Interviewer: The target is a thioredoxin domain-containing protein from Shewanella: MMKRGFMWLASAMLAMLAMSGLAQADDEFKAGTDYTVLEQQIKDPDTKGPYLLEYLWLGCSHCQAMNPLVKAFEESHPKVSIVRRPAVGNDRWVFDAHVFYALFSMGHGDLIYDIMEYYRSLARSERRLPDLADVKGYIASKGIDPQQFEKMMDSDENLARLSVAYRDQQSFGLKGVPVFLVSGKYQIRFEALSKAKDPQTRFTALVEYLLKQS

The starting nanobody, numbered sequentially, is: EVQLLESGGGLVQAGDSLRLSCAASGRIFSVFIMGWFRQAPGKEREFVAAISRFGSRTYYADSVKGRFTISRDNAKNTVYLQMNSLKPEDTAIYYCAADFNLGSTLFSSADEVDYWGQGTQVTVSS

Predicted structure:
């Protein structure tokens, strides 16, 4: 049997623990250290709800290193859209951005991780990036018509998406990839994240925190 | 810092064929819309043909449709103009043109061109 005063103290401590857990999660993340705030919010025409935006390059090894973390987040947060965009940095990346959006526009966005593995495999085995003929061969191996794919690469629809991706990356001063933008407003800083003892858990907690701030 | 070098011009008779080539260097060829313009003596430079970055779309001036064919080989960094059934009015300096514009799939006006070749003379005698 607990005395009335003791039961009161136990209830208050449980409430304080719940409040402390929530407050501590909020206090763990600081603007300038863990994330930056964009002056203008990036909007994505293909999503209606909360979203995590990634800028990537199909040949980016650091982007591939993040893929398991992004996949785990997506599996645990089915109401949050994962939006991916190709960075438009140099001539090579412009070519790869056309490849990216042709896959996306043809309804094969689920192949993005697989084609990134193809890029890495070719780089490892032959020390080169795929040219157009190599890409068309990969496309054919997936049961996709490579002539239809090439027409999609030249399409006004793809060019419009590429142009939006380029304009938006200029607005926040993209310096490299990967870049993660929560709700198109908060850019995750990798320096602090990469030093965490459990980067996957911290990444998920940071994205959850920033989604609540939107 | 793109260099465009035309070749294949010359003197031919009406009804003959010529094939112009334009070799590109300096940047990745497939990021450019490519095309050909021509300039006859005393006239403004006029559009002839354009081809999209990956070659799936082409556009021609009405005066050359059915006679001229533009093509590209991205592996060789080269754009071509096959000119058949040549006429004296086709006599001009032919210029290779390249445009880097993420807002467009093709061009049709000289104002859209970022890089020009030095030109190659085509002369068609009657």
């Amino acid at each position: 049997m607990m005395k009335r005063g003791f039961m009161w103290l136990a209830s208050a401590m449980l409430a304080m623990l719940a409040m402390s857990g929530l407050a501590q999660a909020d206090d763990e993340f600081k603007a300038g250290t863990d994330y930056t705030v964009l002056e203008q919010q990036i909007k994505d025409p293909d999503t209606k709800g909360p979203y995590l935006l990634e800028y990537l390059w199909l040949g980016c090894s650091h982007c591939q290193a993040m893929n398991p973390l992004v996949k785990a987040f997506e599996e645990s947060h089915p109401k949050v859209s994962i939006v991916r965009r190709p960075a438009v940095g140099n001539d090579r990346w412009v070519f790869d951005a056309h490849v990216f959006y042709a896959l996306f526009s043809m309804g094969h966005g689920d192949l993005i991780y697989d084609i990134m593995e193809y890029y890495r495999s070719l780089a490892r085995s032959e020390r080169r990036l795929p040219d157009l003929a190599d890409v068309k061969g990969y496309i054919a191996s997936k049961g996709i018509d490579p002539q239809q794919f090439e027409k999609m690469m030249d399409s006004d629809e793809n060019l419009a998406r590429l142009s939006v991706a380029y304009r938006d990356q200029q607005s926040f001063g993209l310096k490299g990839v990967p870049v993660f933008l929560v709700s198109g407003k908060y850019q995750i800083r990798f320096e602090a994240l990469s030093k965490a003892k459990d980067p996957q858990t911290r990444f998920t907690a940071l994205v959850e925190y920033l989604l609540k701030q939107s | 810092e793109v260099q465009l070098l035309e070749s294949g011009g010359g003197l031919v008779q009406a009804g003959d064929s010529l094939r112009l080539s334009c070799a590109a260097s300096g940047r990745i060829f497939s990021v450019f819309i490519m095309g050909w313009f021509r300039q006859a003596p005393g006239k403004e430079r006029e559009f002839v043909a354009a081809i999209s970055r990956f070659g799936s779309r082409t556009y021609y001036a009405d005066s050359v449709k059915g006679r001229f064919t533009i093509s590209r080989d991205n592996a060789k960094n080269t754009v071509y103009l096959q000119m058949n059934s040549l006429k004296p009015e086709d006599t001009a300096i032919y210029y290779c043109a390249a445009d880097f514009n993420l807002g467009s799939t093709l061009f049709s006006s000289a104002d859209e061109v970022d890089y020009w070749g030095q030109g190659t003379q085509v002369t068609v005698s009657s």

Designer: All structures and binding changes here are computational predictions, not experimental observations.

Interviewer: How does a mutant with F54Y and S56G in the nanobody's CDR2 and L102A in CDR3 fare?

Designer: It is strongly disfavored by the calculation. In the starting design, F54 rests against the target's F95, H98, E150, M153 and D154, S56 hydrogen-bonds to target D154, and L102 lies against target L162 and Y166. The mutant has no reliable placement, and no single change can be blamed.

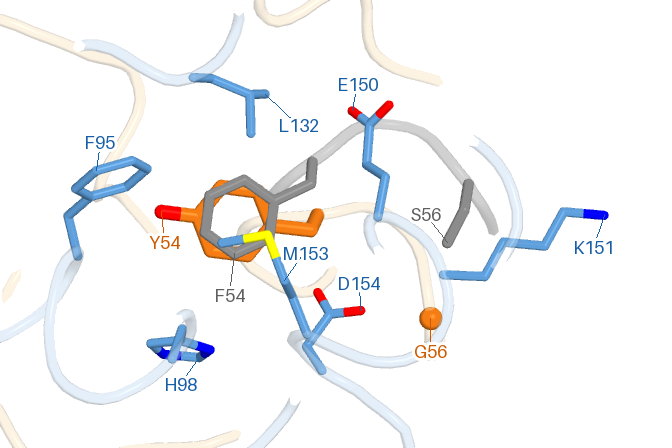
F54Y and S56G near target F95, H98 and D154, with old side chains gray, new ones orange and target residues blue. Throughout, dashed lines are the polar contacts of just the one model drawn; the text counts only contacts that most of the models share.

Interviewer: What about F29I and V31T in CDR1, with D99S in CDR3?

Designer: Predicted affinity is much higher, and this becomes the current lead. T31 keeps valine's contacts with target D91 and V94, while its hydroxyl allows a hydrogen bond to D91. Positions 29 and 99 make no consistent target contact before or after. Nanobody F100 also shifts from target V94 to Y166. The new bond may help, but the credit belongs to all three changes.

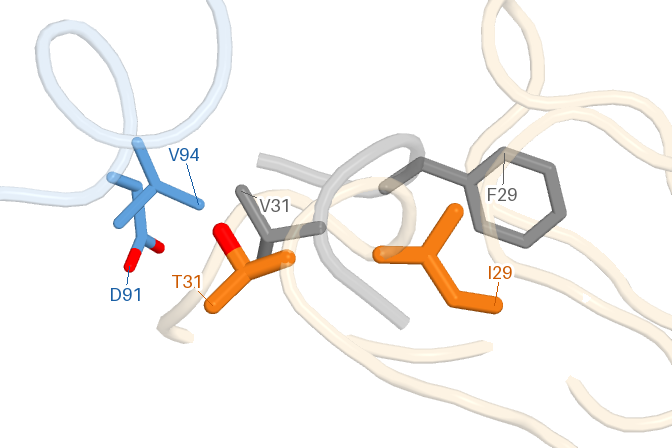
V31T and F29I, with target D91 and V94.

Interviewer: And F54L, with S104T and T105G in CDR3?

Designer: That mutant is far less likely to bind, by the model, and its position on the target is uncertain. Leucine lacks F54's aromatic ring, and glycine lacks the hydroxyl of T105, which hydrogen-bonds to target D156 and the D154 backbone. S104 only grazes target L159. Their effects cannot be separated.

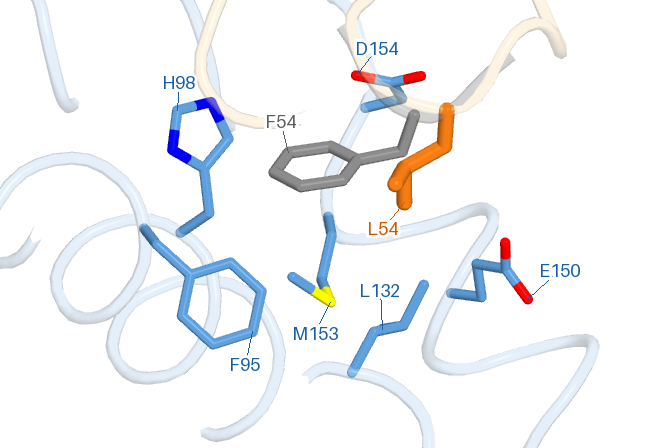
F54L beside target F95, H98 and M153.

Interviewer: What does R53E in CDR2 do alone?

Designer: It is predicted to be very harmful, leaving no convincing complex. R53 bonds to target D154 through its backbone, which glutamate could also do. The likelier problem is a negative charge arriving beside that aspartate.

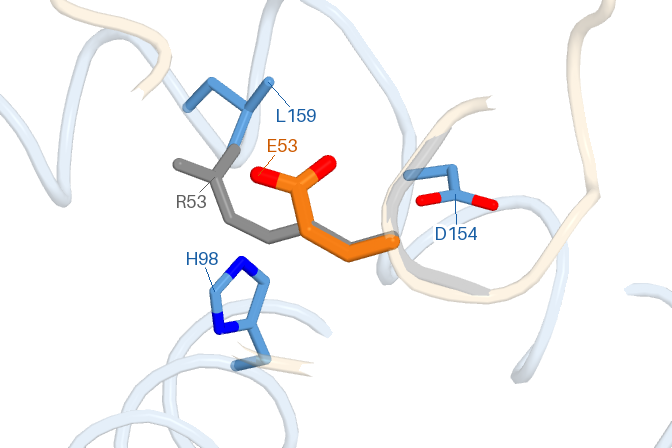
R53E with target H98, D154 and L159.

Interviewer: How about G103T in CDR3?

Designer: Predicted affinity is about unchanged, so the current lead stays. Threonine, like glycine, only brushes target L159 and S163. Nanobody L102 gains contact with L159, while T105 loses its hydrogen bonds to target D154 and D156. Position 103 appears to have room for a small side chain.

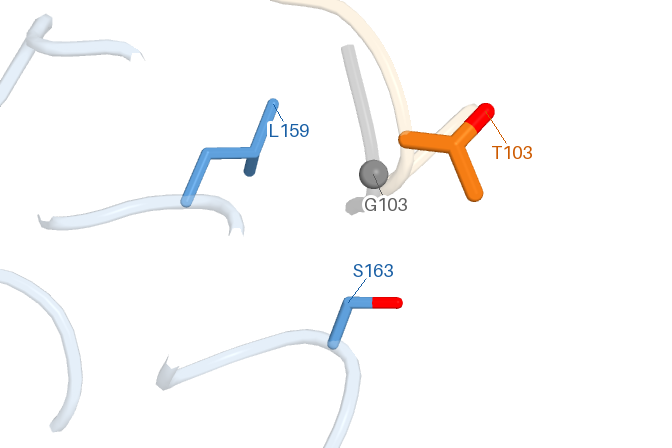
G103T near target L159 and S163.

Interviewer: And F100I, in the same loop?

Designer: The calculation disfavors it. F100 lies against target Y166, whereas isoleucine makes no lasting contact, perhaps because it is shorter and lacks a flat ring. Nanobody L102 gains a backbone bond to target S163, but T105 loses its bond to the target's D154 backbone.

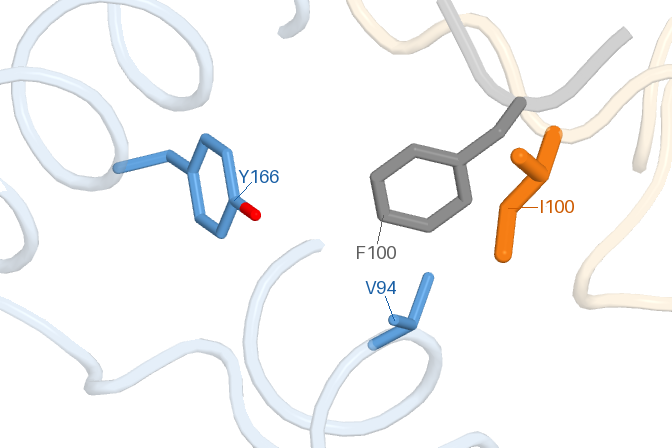
F100I with target V94 and Y166.

Interviewer: What happens with F54P?

Designer: Predicted affinity is much lower, and the model finds no dependable binding position. Proline removes the ring that sits against target F95, H98 and M153. It also constrains the loop and has no backbone NH, which may disrupt bonding to target D154. Either the side chain or the backbone could be responsible.

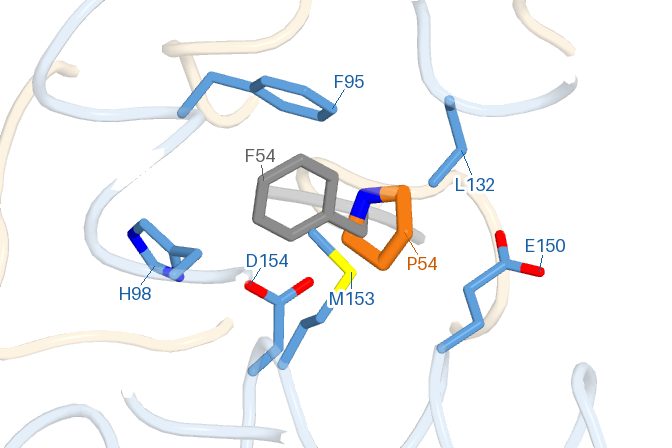
F54P beside target F95, H98, M153 and D154.

Interviewer: Suppose S56G, F100K and T105N come together?

Designer: The mutant is strongly disfavored. G56 retains only the backbone bond to target D154, K100 loses target Y166, and nanobody T31 loses its bond to target D91. N105 keeps threonine's bonds and adds contacts with target S155 and L159, yet those gains do not rescue the combination.

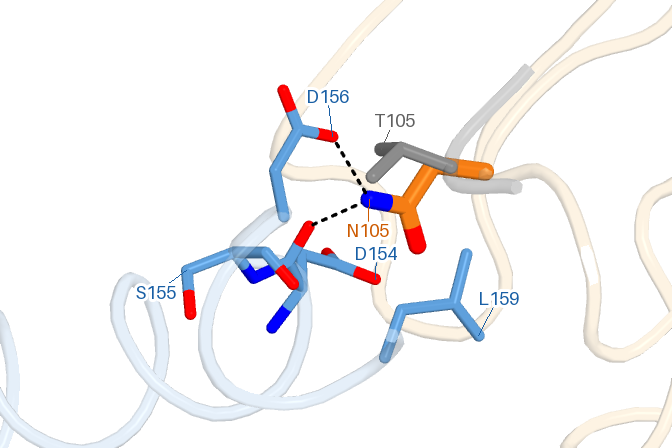
T105N with target D154, S155, D156 and L159.

Interviewer: What about I28T in CDR1?

Designer: By the model, it is less likely to bind. I28 nestles against target D91 and bonds to it through the backbone. Threonine hardly reaches D91, and nanobody T31's bond to it disappears too. The larger, hydrophobic isoleucine may hold this loop in position.

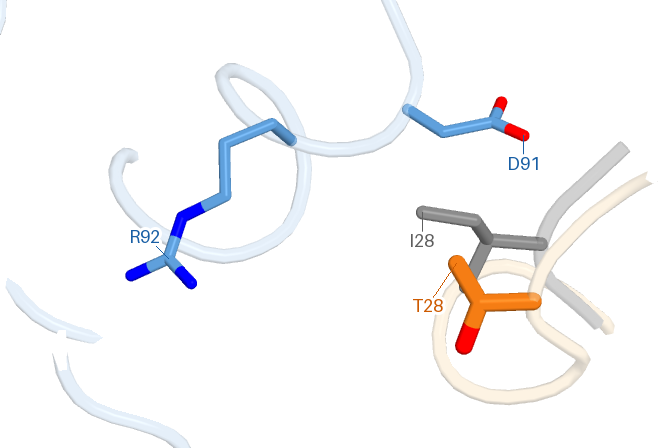
I28T near target D91 and R92.

Interviewer: And F54D, S56Y and R57L, all in CDR2?

Designer: Together they are predicted to be very harmful, with no trustworthy placement. Aspartate replaces the ring with a negative charge near target D154, tyrosine may crowd the site where S56 bonds to D154, and leucine cannot form R57's salt bridge to target D156. Any of these could contribute.

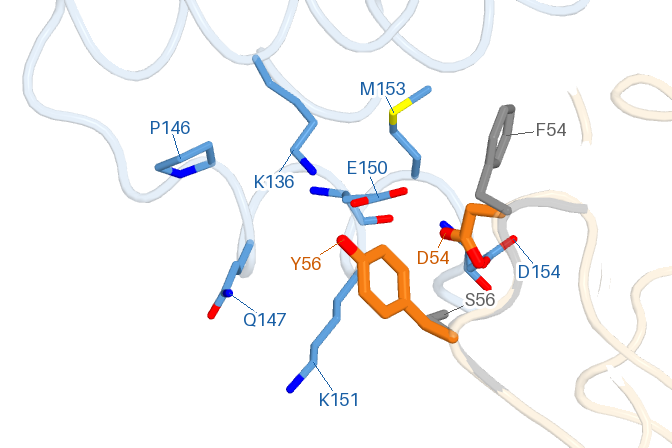
F54D and S56Y near target E150, K151, M153 and D154.

Interviewer: How does R27Y in CDR1 fare with F54L and L102W?

Designer: Predicted affinity is far lower, and the arrangement of the complex is unclear. Tyrosine cannot make R27's salt bridge to target D91, position 54 loses its ring, and tryptophan adds bulk where L102 meets target Y166. None is tested alone.

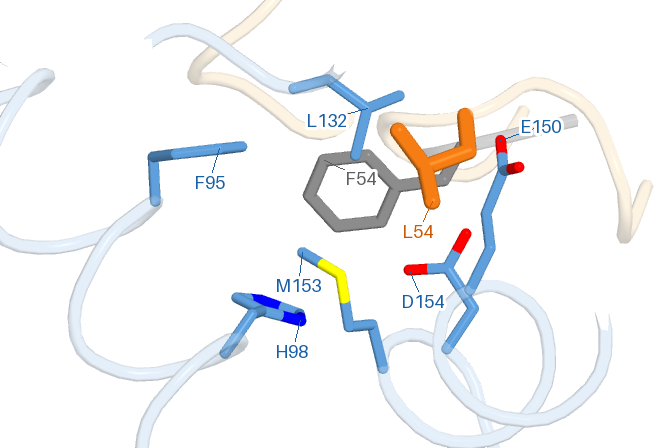
F54L with target F95, H98 and M153.

Interviewer: What of T31Y, R57Q and L102I?

Designer: The calculation strongly disfavors them. Y31 trades target D91 and V94 for F95, and nanobody I28 loses D91 as well. Q57 replaces the salt bridge with hydrogen bonds to target D154 and D156, while R53 loses its D154 bond. I102 keeps target Y166 and adds V94 and L162. The interface rearranges, and the new contacts seem not to repay the lost grip on the aspartates.

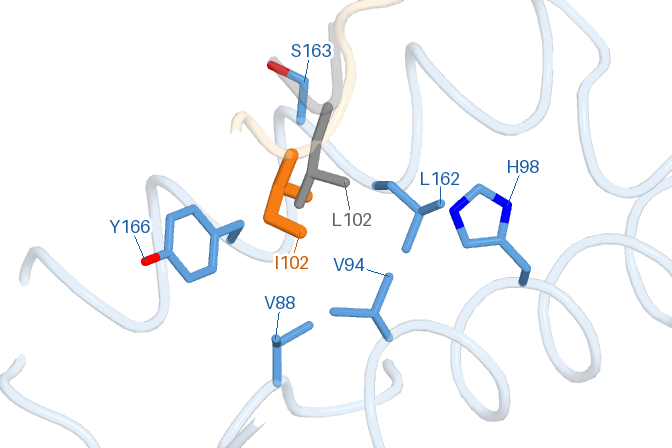
L102I among target V88, V94, L162 and Y166.

Interviewer: And S56D, G103I and S104G?

Designer: This mutant is much less likely to bind, by the model, and has no well-defined position. Positions 103 and 104 only skim the target around L159, whereas S56 bonds directly to target D154. Repulsion between aspartates is plausible, though altered CDR3 flexibility could also matter.

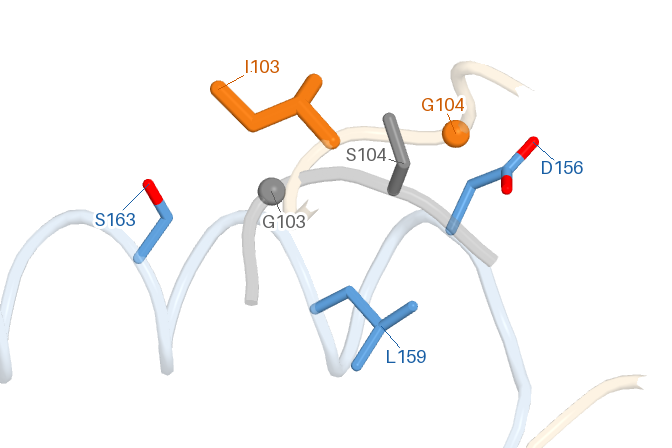
G103I and S104G near target D156, L159 and S163.

Interviewer: What about R53P, G55V and S56Y?

Designer: They are strongly disfavored, and no credible complex emerges. All three original residues bond to target D154 through their backbones. Proline cannot donate such a bond, and valine and tyrosine add bulk, so the turn may no longer fit around that aspartate.

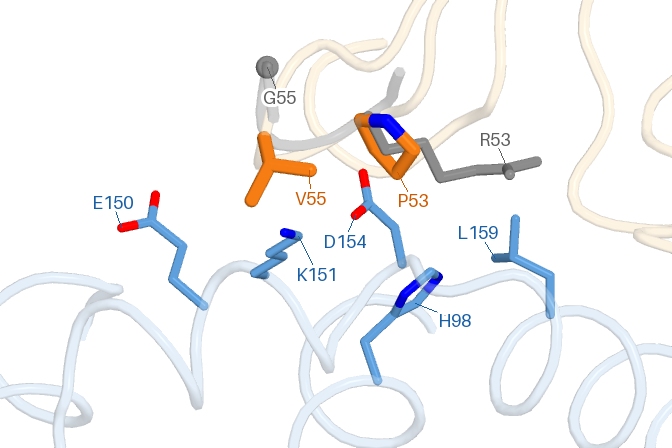
R53P and G55V with target H98, K151 and D154.

Interviewer: How does T105S do?

Designer: It is predicted to be helpful and becomes the current lead. Serine is threonine without the methyl group. It only lightly touches target D154, D156 and L159, giving up threonine's hydrogen bonds, and nanobody T31 loses contact with target V94. The contacts do not explain the improvement.

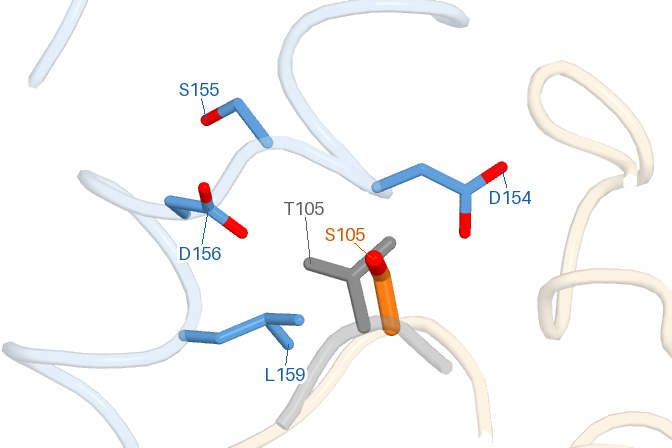
T105S near target D154, D156 and L159.

Interviewer: And S52L, F54V and G55T in CDR2?

Designer: Predicted affinity is much lower, with no reliable placement. Leucine lacks the hydroxyl that lets S52 bond to target D154, valine is much smaller than F54, and threonine may strain the turn at G55. Their shares are unknown.

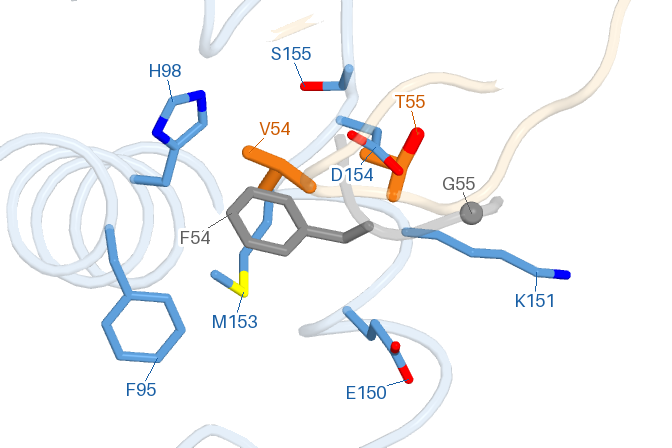
F54V and G55T beside target F95, H98, M153 and D154.

Interviewer: Which design is best overall?

Designer: The one carrying F29I, V31T, D99S and T105S. Its predicted affinity is far above the starting design's, and its interface is modelled with confidence: EVQLLESGGGLVQAGDSLRLSCAASGRIISTFIMGWFRQAPGKEREFVAAISRFGSRTYYADSVKGRFTISRDNAKNTVYLQMNSLKPEDTAIYYCAASFNLGSSLFSSADEVDYWGQGTQVTVSS

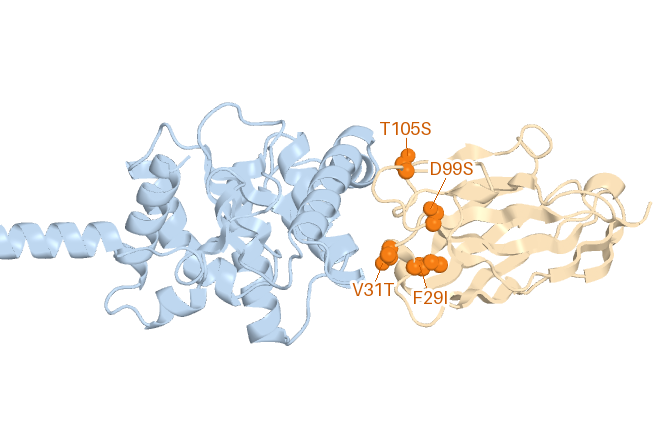
The final complex, with the target pale blue, the nanobody pale orange and changed side chains as orange spheres.

Interviewer: What does this target want from a binder?

Designer: The predictions favor partners for its exposed aspartates, with hydrophobic contacts alongside. Target D154 is held by the nanobody's backbone from 53 to 56 and by small hydroxyl side chains at 52 and 56, while positively charged R57 pairs with target D156. Target D91 takes positive R27, hydrophobic I28 and hydrogen-bonding T31.

Phenylalanine is favored at 54, against target F95, H98 and M153, although only proline replaces it in isolation. It is also favored at 100, against target V94 and Y166, with hydrophobic L102 meeting target V88 and Y166. Position 103 tolerates threonine, and 105 prefers serine to threonine.

The predictions argue against negative charge near target D154, proline in the CDR2 turn, and replacing I28 with threonine or F100 with isoleucine. Extra bulk in that turn also looks risky, though that evidence comes only from combined changes.